Designing a minibinder for the Ig-like domain of a zebrafish LRFN1-like protein

What catches the eye on this target? A leucine in a loop, offering a greasy side chain to a partner, with an arginine right beside it. The target is the Ig-like domain of the leucine-rich repeat and fibronectin type III domain-containing protein 1-like protein from Danio rerio. The binder is a minibinder of 91 residues. Structures and outcomes alike are a prediction model's reading of the interface, computed and never measured in a lab.

The target's sequence: PPVITRKSPKTFAMEGQPTSLKCKANGDPDPDVHWISPEGRLIANTSRTLSFSNGSLEINITSLKDTGIFTCIASNAAGESTGTVELVVS
The starting design's sequence: SREAELERFIERLVRRALQGGADADLERDLERFIRRDYGEPLKDDATLRKMAIILIIRLGREQAVRQGASDAEIRRIIRILRRALIAALAD

Structure prediction before any mutation:
């Protein structure tokens, strides 16, 4: 089963600026990471947000609405783990 | 129970996926199931939405493993589930 080994700490960001959140997981097979927004929605890859399987979430233009607790899910054939990352946007 | 109904639906969906079902059909069927059975409870509750996402991904992975899916097939199934969840829980 995956183990989340590193996560971004509580992160402060400025509206309109880029932000990166990390949630690194180890496992065999290599886990995929998925992100859930503070509103409880899976984050899709768009021009504004990019979720990478290696655990990066890149927000190209951060919005005040992005403030909150993001959830990362690390998943592979053996299981899953979850973690949370707080983002505060001003 | 609703969890049991969800598990049975996911079991059948995974079986269809491994037997050659088209991704788009499977995505649409799951989206419809989520909207029908969970749409109202999930509409205004972000925590419940998060829990539903985690549960559906777990059930899909568990069913794919139980049905003998390869790692590649598991990744495909998770992609199908993810797309359906994105669509069903969109604004």
């Amino acid at each position: 089963p995956p183990v989340i080994t590193r996560k971004s700490p509580k992160t402060f960001a400025m509206e309109g600026q880029p932000t990166s959140l990390k949630c690194k997981a180890n496992g065999d097979p290599d886990p995929d990471v998925h992100w859930i927004s503070p509103e409880g929605r899976l984050i899709a890859n768009t021009s504004r947000t990019l979720s990478f399987s290696n655990g990066s979430l890149e927000i190209n233009i951060t919005s005040l609405k992005d403030t909150g607790i993001f959830t990362c899910i690390a998943s592979n054939a053996a299981g899953e783990s979850t973690g949370t990352v707080e983002l505060v946007v001003s | 129970s609703r969890e049991a109904e969800l598990e049975r639906f996911i079991e059948r969906l995974v079986r269809r996926a491994l037997q050659g079902g088209a991704d788009a059909d499977l995505e649409r069927d799951l989206e419809r199931f989520i909207r029908r059975d969970y749409g109202e409870p999930l509409k205004d509750d972000a925590t419940l939405r998060k829990m539903a996402i985690i549960l559906i991904i777990r059930l899909g992975r568990e069913q794919a493993v139980r049905q003998g899916a390869s790692d590649a097939e598991i990744r495909r199934i998770i992609r199908i589930l993810r797309r359906a969840l994105i669509a069903a829980l969109a604004d």

How does the starting design sit on this surface, according to the model? The leucine is the target's Leu42, and four binder residues gather on it: Ile53 from helix 3, and Arg82, Leu85 and Ile86 from helix 4. The binder's Ile53 also touches the target's Ile36 and Arg41, while its Ile54 rests on the target's Ile73 and Thr82. Around this greasy center lie polar contacts. The binder's Arg49 hydrogen-bonds to the backbone of the target's Glu39, and its Arg61 forms a salt bridge with the target's Glu80. Each mutant below is compared with the working design, meaning the best one so far.

1. What happens when A22S, in a loop away from the target, is paired with R82Q, on helix 4 beside Leu42? Computed binding stays level, and the working design is kept. Residue 22 has no steady target contact before or after. The binder's Arg82 lies against the target's Leu42 and hydrogen-bonds to the backbone of Ile43; Gln82 keeps the leucine contact but loses the hydrogen bond. Perhaps a neutral polar side chain is enough at this spot.

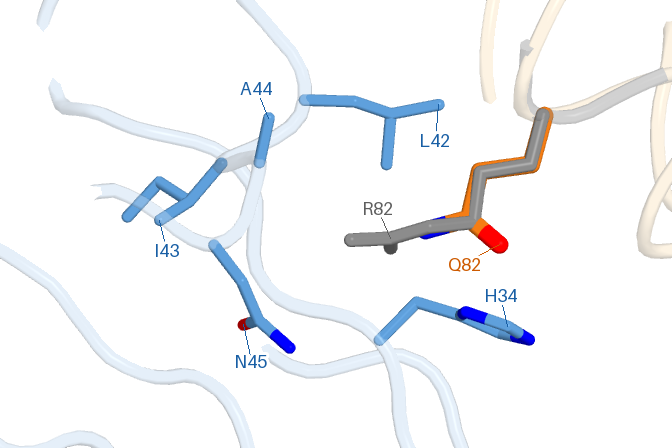
Close-up of R82Q near the target's His34, Leu42, Ile43, Ala44 and Asn45, with the old side chain gray, the new one orange and the target's residues blue. The close-ups each come from a single predicted structure, whose polar contacts are dashed; a bond that most other predictions lack is treated as absent in the text.

2. Can A24R and P41E, both on helix 2 and clear of the target, combine well with K50R on helix 3? This mutant outperforms the working design in silico and replaces it, so all three mutations are carried forward. Neither Arg24 nor Glu41 gains a steady target contact. At position 50, lysine lies against the target's Ile36, and arginine covers both Ile36 and Thr71. The longer reach may help, but the three mutations arrive together and none can be given the credit.

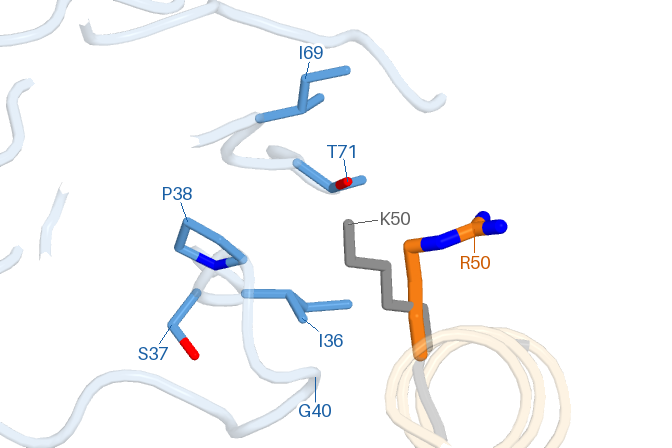
Close-up of K50R near the target's Ile36, Ser37, Pro38, Gly40, Ile69 and Thr71.

3. What if two helix 3 residues shrink or turn polar, through R61S and V65N, while L89F enlarges a residue near the end of helix 4? The mutant underperforms in silico by a wide margin, and the working design stays. The binder's Arg61 had touched Asn76 and Gly79, hydrogen-bonded to the backbone of Ala77 and paired with Glu80, all on the target. Ser61 only grazes Ser75 and Asn76. Asn65 makes a weaker contact with Ala77 than valine did, while Phe89 keeps its backbone hydrogen bond to Arg41. The lost charge pairing with Glu80 is a plausible cause, though the mutations are not separated.

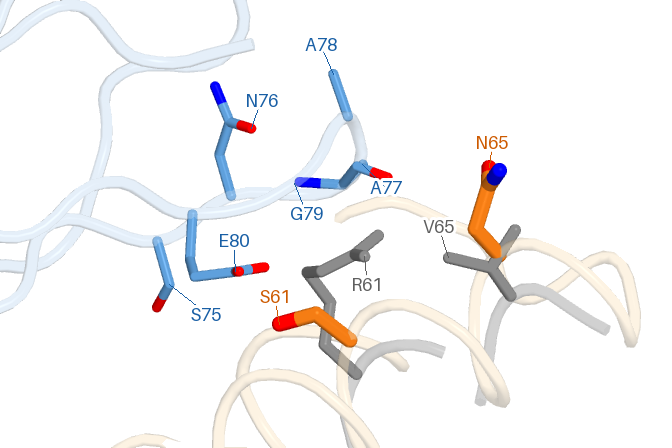
Close-up of R61S and V65N near the target's Ser75, Asn76, Ala77, Ala78, Gly79 and Glu80.

4. Could two arginines facing the target's Glu80 give way to uncharged side chains, as in R58Y with R61L? Computed binding goes down sharply, and the mutant is dropped. In the working design, both arginines form salt bridges with Glu80, and Arg61 also holds the Asn76 to Gly79 stretch. The model gives no placement of the mutant that can be trusted, so its new contacts cannot be read. Removing two positive charges beside an acid is a likely reason, but the pair does not show which loss matters more.

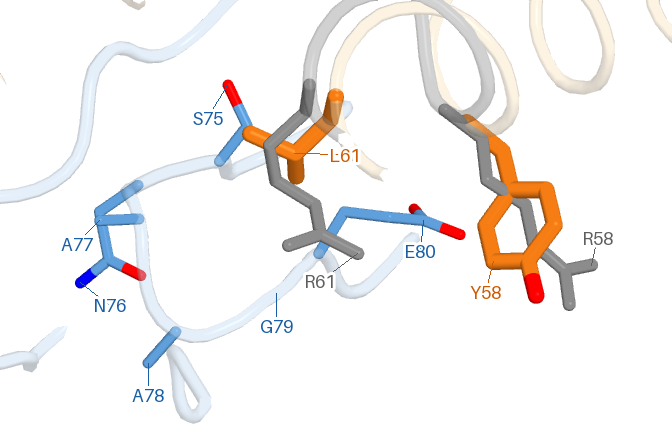
Close-up of R61L and R58Y near the target's Ser75, Asn76, Ala77, Ala78, Gly79 and Glu80.

5. And if only the first of those arginines changes, to asparagine, as R58N together with R82Y on helix 4? The mutant matches the working design in silico, neither gaining nor losing enough to replace it. Asn58 trades the salt bridge with the target's Glu80 for a hydrogen bond to the same residue. Tyr82 gives up the bond to the Ile43 backbone, keeps Leu42, and adds contact with His34 and a hydrogen bond to Ser75. Elsewhere, the binder's Ile53 loses Arg41 and its Ile54 loses Ile73. The new polar contacts may offset what is lost.

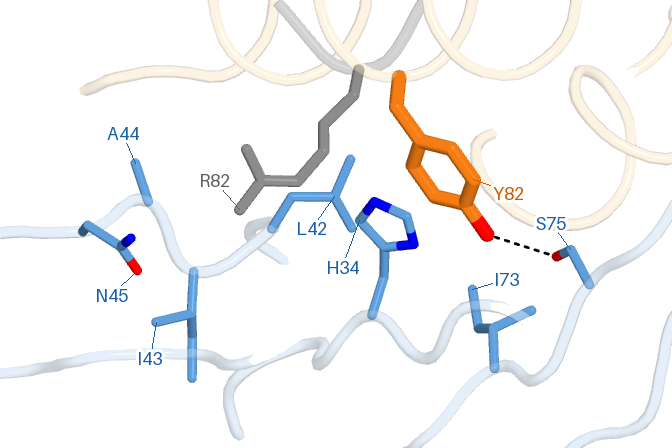
Close-up of R82Y near the target's His34, Leu42, Ile43, Ala44, Asn45, Ile73 and Ser75.

6. Does a lysine serve as well as the arginine at position 49, and can another replace a leucine, in R49K with L85K? Computed binding falls steeply, and the working design remains. The binder's Arg49, on helix 3, hydrogen-bonds to the Glu39 backbone and lies on Gly40, even though the target's Arg41 brings a like charge close by. Leu85, on helix 4, covers Leu42. No reliable pose comes back for the mutant. A charged lysine is a poor match for the greasy Leu42, which may account for part of the drop; the share owed to R49K is unknown.

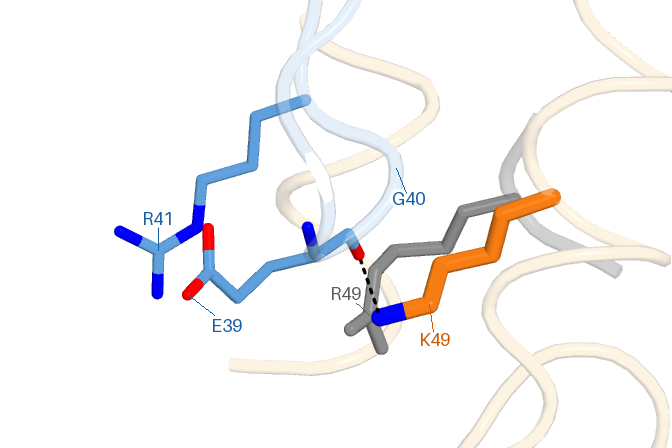
Close-up of R49K near the target's Glu39, Gly40 and Arg41.

7. What does a purely greasy residue do at position 82, when R82L is joined by D71A at the other end of helix 4? The mutant underperforms the working design in silico, plainly though not drastically, and is set aside. Leu82 touches the target's His34 and Leu42 but cannot hydrogen-bond to the Ile43 backbone as arginine does. Ala71 loses the contact that aspartate made with Pro29. Glutamine and tyrosine also lost the Ile43 bond at no overall cost, so what hurts here may be the lack of any polar group at position 82, or the change at 71.

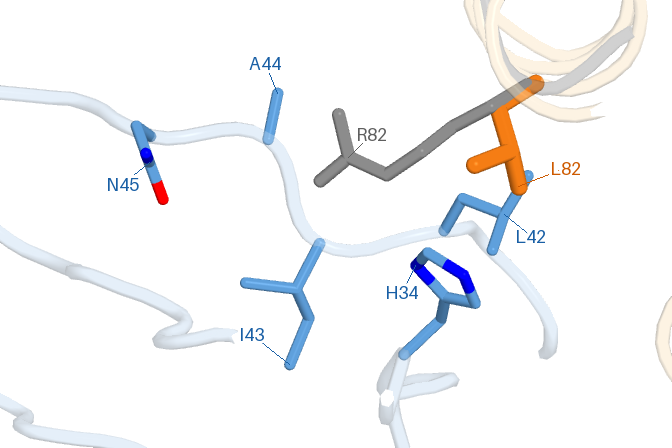
Close-up of R82L near the target's His34, Leu42, Ile43, Ala44 and Asn45.

8. Can mutations that never touch the target matter, such as A22S in its loop and L30F on helix 2? This mutant outperforms the working design, and both mutations are carried forward. Neither residue has a steady target contact before or after. Two unchanged helix 3 residues do gain contacts: the binder's Arg49 now also lies on Arg41, and its Ile57 reaches His34. The larger aromatic ring at position 30 might steady the binder's own packing, but that is a guess, since the contacts do not explain the gain.

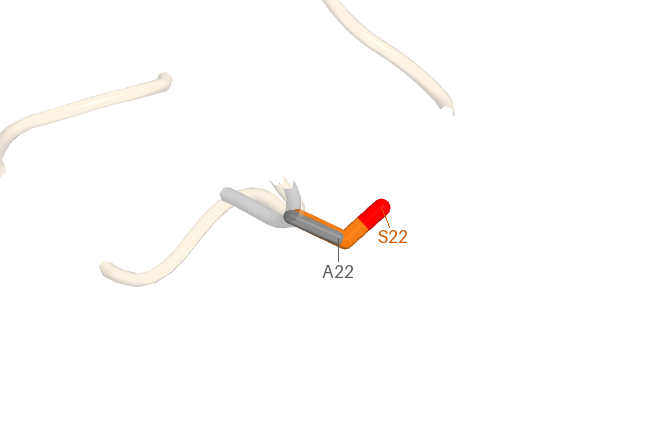
Close-up of A22S, where no target residue is close enough to be drawn.

9. What if the isoleucine at the center of helix 3 becomes a lysine, in I53K with R82Q? Computed binding collapses, and the working design stands. Ile53 sits among the target's Ile36, Arg41 and Leu42, and the model no longer finds a pose it trusts. R82Q cost nothing in an earlier mutant, so suspicion falls on I53K. Lysine puts a positive charge next to greasy residues and the target's own Arg41, a poor fit on both counts.

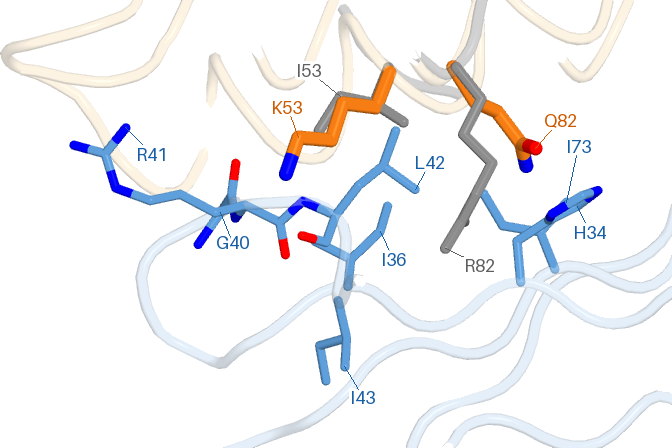
Close-up of I53K and R82Q, with the variant laid onto the earlier design's pose, near the target's His34, Ile36, Gly40, Arg41, Leu42, Ile43 and Ile73.

10. Since the target's Arg41 is positive, would an acid at position 49 suit it better, in R49E with D71E? No: the mutant underperforms by a large margin and is not kept. Glu49 still lies on Gly40 and Arg41, yet the hydrogen bond to the Glu39 backbone is gone and no salt bridge with Arg41 takes its place. Glu71 keeps the Pro29 contact. A negative charge near the target's Glu39 may be unwelcome, which would fit the result.

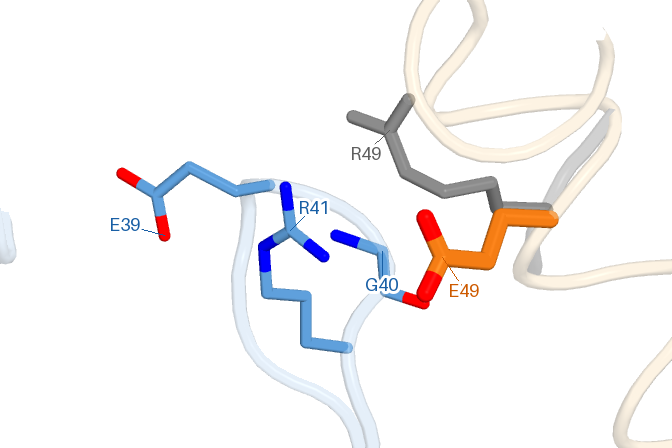
Close-up of R49E near the target's Glu39, Gly40 and Arg41.

11. How much does the arginine at position 75 on helix 4 matter, if R75L is made along with A90E near the chain's end? Computed binding drops heavily, so the working design is unchanged. The binder's Arg75 hydrogen-bonds to the backbone of the target's Asp30 and forms a salt bridge with Asp32; Leu75 merely rests on Asp32. Glu90 loses a slight contact with Arg41. Several helix 3 contacts also slip, including those of Ile57 with His34 and Val65 with Ala77. Taking a positive charge away from two aspartates is the likeliest reason, though A90E is not ruled out.

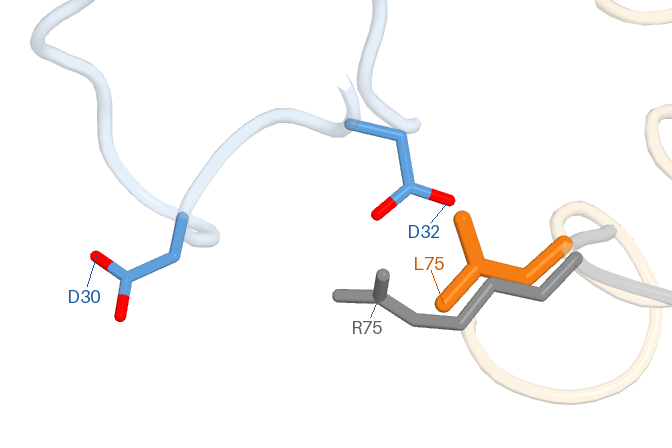
Close-up of R75L near the target's Asp30 and Asp32.

12. Might asparagine do at position 61, in R61N with R58Y and, over on helix 4, L85F? The mutant falls far below the working design in silico and is discarded. Arg61 now touches the target's Asn76, Ala77 and Gly79 besides pairing with Glu80, Arg58 pairs with Glu80 too, and Leu85 covers Leu42. The mutant's own pose is too uncertain to read. As before, losing both positive charges near Glu80 fits the drop, but three mutations share the blame.

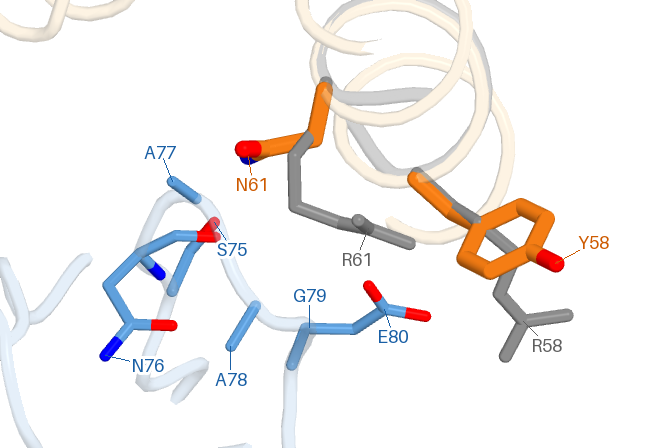
Close-up of R61N and R58Y, with the variant laid onto the earlier design's pose, near the target's Ser75, Asn76, Ala77, Ala78, Gly79 and Glu80.

13. Then what about the gentlest swaps on helix 3, with R61K keeping the charge and I53L keeping the greasy character? Computed binding still goes down a great deal, and neither mutation is adopted. The model again offers no dependable pose. Lysine can pair with Glu80 but has fewer hydrogen-bonding groups than arginine, which may matter where one side chain serves several partners. Leucine differs from isoleucine in shape, so I53L may contribute as well.

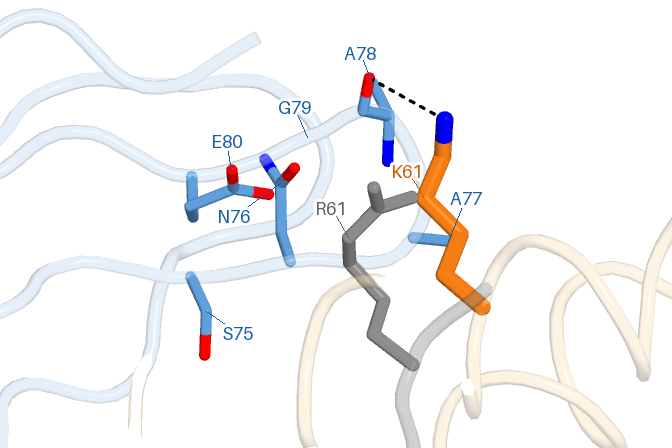
Close-up of R61K near the target's Ser75, Asn76, Ala77, Ala78, Gly79 and Glu80.

14. Are lysines acceptable elsewhere, in R50K on helix 3 and R75K on helix 4, alongside I78Q? Here the mutant is on a par with the working design, which therefore stays. Lys50 keeps both Ile36 and Thr71. Lys75 loses the bond to the Asp30 backbone and only grazes Asp32, while Gln78 gains a hydrogen bond to the target's Ser75. The binder's Arg82 adds a hydrogen bond to His34, and its Arg58 loses the salt bridge with Glu80. A positive charge near the two aspartates may be what counts at position 75.

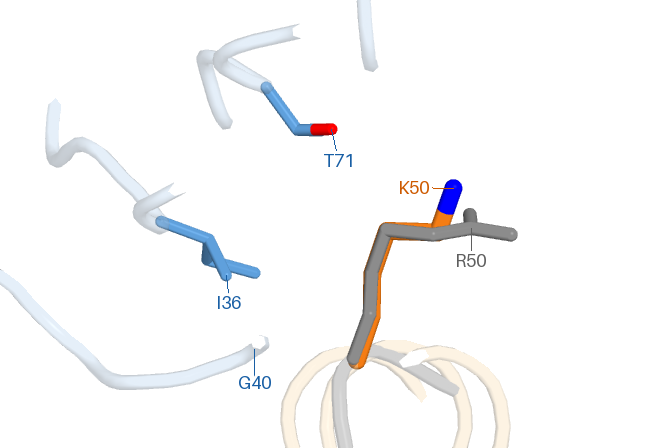
Close-up of R50K near the target's Ile36, Gly40 and Thr71.

15. Does R82L fare better in other company, with I78L on the same helix and A90N near the chain's end? It does not: the mutant underperforms in silico, by a clear but moderate step. Leu82 again gains His34 and loses the bond to the Ile43 backbone. Leu78 and Asn90 make only slight contacts, much as their predecessors did. On helix 3, Arg49 and Ile53 both let go of the target's Arg41. A leucine with no polar group at position 82 fits both this result and the earlier one, without being proved by either.

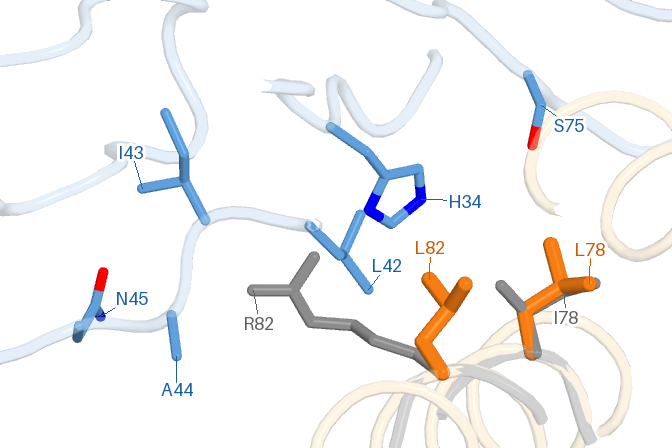
Close-up of R82L and I78L near the target's His34, Leu42, Ile43, Ala44, Asn45 and Ser75.

16. What if two greasy helix 3 residues are trimmed, through I57V and V65A? Computed binding goes down, and the working design is retained. Ile57 lies on the target's His34; Val57 loses it and only brushes Ile73 and Ser75. Val65 touches Ala77, which the smaller Ala65 cannot steadily reach. Less greasy surface is a simple explanation, but it does not divide the loss between the two positions.

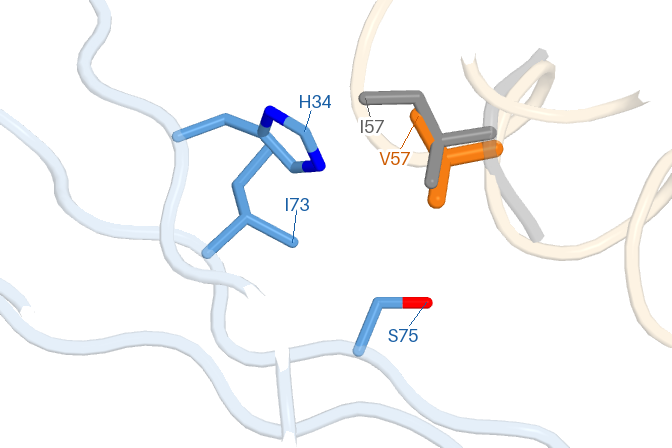
Close-up of I57V near the target's His34, Ile73 and Ser75.

17. Can histidine replace the arginine at position 50, when R50H is made with I86V on helix 4? Computed binding drops far below the working design, and the mutant is rejected. His50 keeps Ile36 and Thr71 and even gains a hydrogen bond to Thr71. Val86 still touches Ala44 but loses Leu42, and the unchanged Ile54 loses Thr82. The smaller valine leaves less cover on the leucine, a possible reason, yet the contacts look too similar to account for so large a fall.

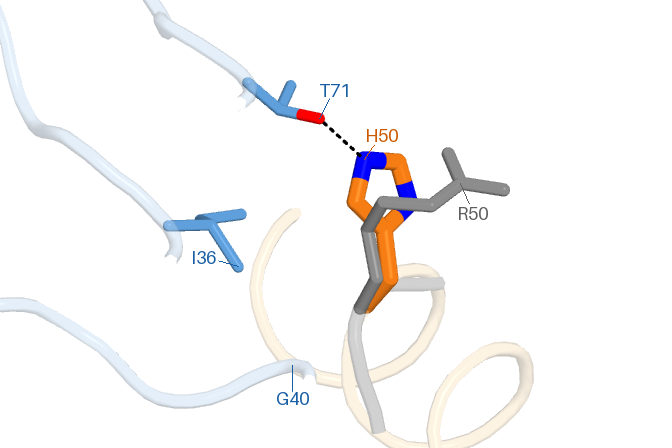
Close-up of R50H near the target's Ile36, Gly40 and Thr71.

18. Will a more flexible greasy residue do at position 54, in I54M with V65A and with D91Y at the chain's end? The mutant lags far behind in silico, and the working design holds its place. Met54 keeps the target's Ile73 and Thr82, and Tyr91 settles on Arg41 more firmly than aspartate did. Against that, Ala65 loses Ala77 and Ile57 loses His34. Lost greasy contact may play a part, but the size of the drop is not explained.

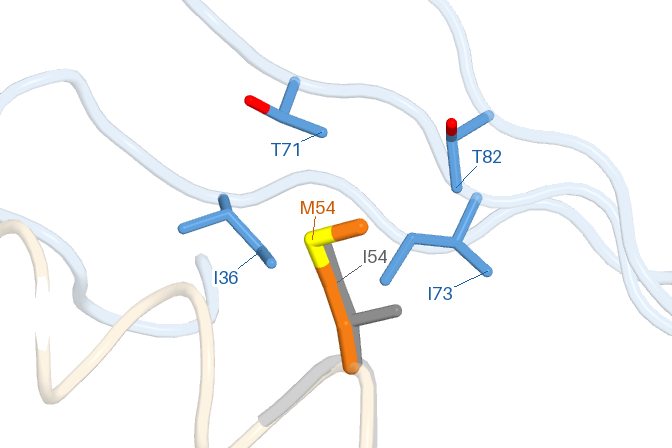
Close-up of I54M near the target's Ile36, Thr71, Ile73 and Thr82.

Which design comes out on top? It is the one carrying A22S, A24R, L30F, P41E and K50R, and it far outperforms the starting design in silico.

The best design's sequence: SREAELERFIERLVRRALQGGSDRDLERDFERFIRRDYGEELKDDATLRRMAIILIIRLGREQAVRQGASDAEIRRIIRILRRALIAALAD

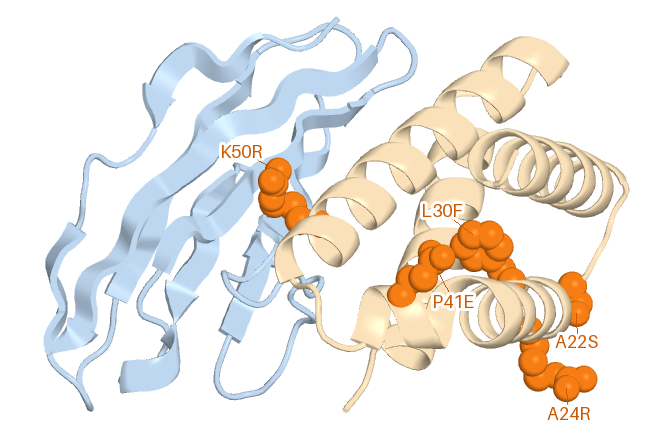
The whole final complex, with the target pale blue, the binder pale orange and the side chains that differ from the start as orange spheres.

What, then, does this target want from a binder? The predictions favor a greasy center framed by well-placed arginines. For the center, they favor keeping isoleucine at binder positions 53, 54, 57 and 86, leucine at 85 and valine at 65, against the target's Ile36, Leu42, Ile73 and neighboring residues. Every mutant that altered one of these did worse, including mild swaps, although each carried other mutations too. Lysine at 53 looks especially unsuitable.

Where should the charges go? The predictions favor arginine at position 61, near the target's Glu80: serine, leucine, asparagine and lysine all came with large drops, always in company. Arginine is also favored at 49, where lysine and glutamate both came with large drops. At 75, facing Asp30 and Asp32, a positive charge seems to be the need, since lysine held level in its mutant and leucine did not.

Where is there room to move? Position 58 accepted asparagine, which still bonds to Glu80, while tyrosine appeared only in failing mutants that also lost Arg61. Position 82 accepted glutamine and tyrosine, but both mutants with leucine there fell behind, so a polar group is the safer choice. Position 50 accepted lysine as well as arginine, which leaves the worth of K50R open; histidine was seen only in a poor mutant.

And away from the interface? Both improvements included mutations with no steady target contact, so residues out of the target's reach deserve attention too, even though these contacts cannot say why they help.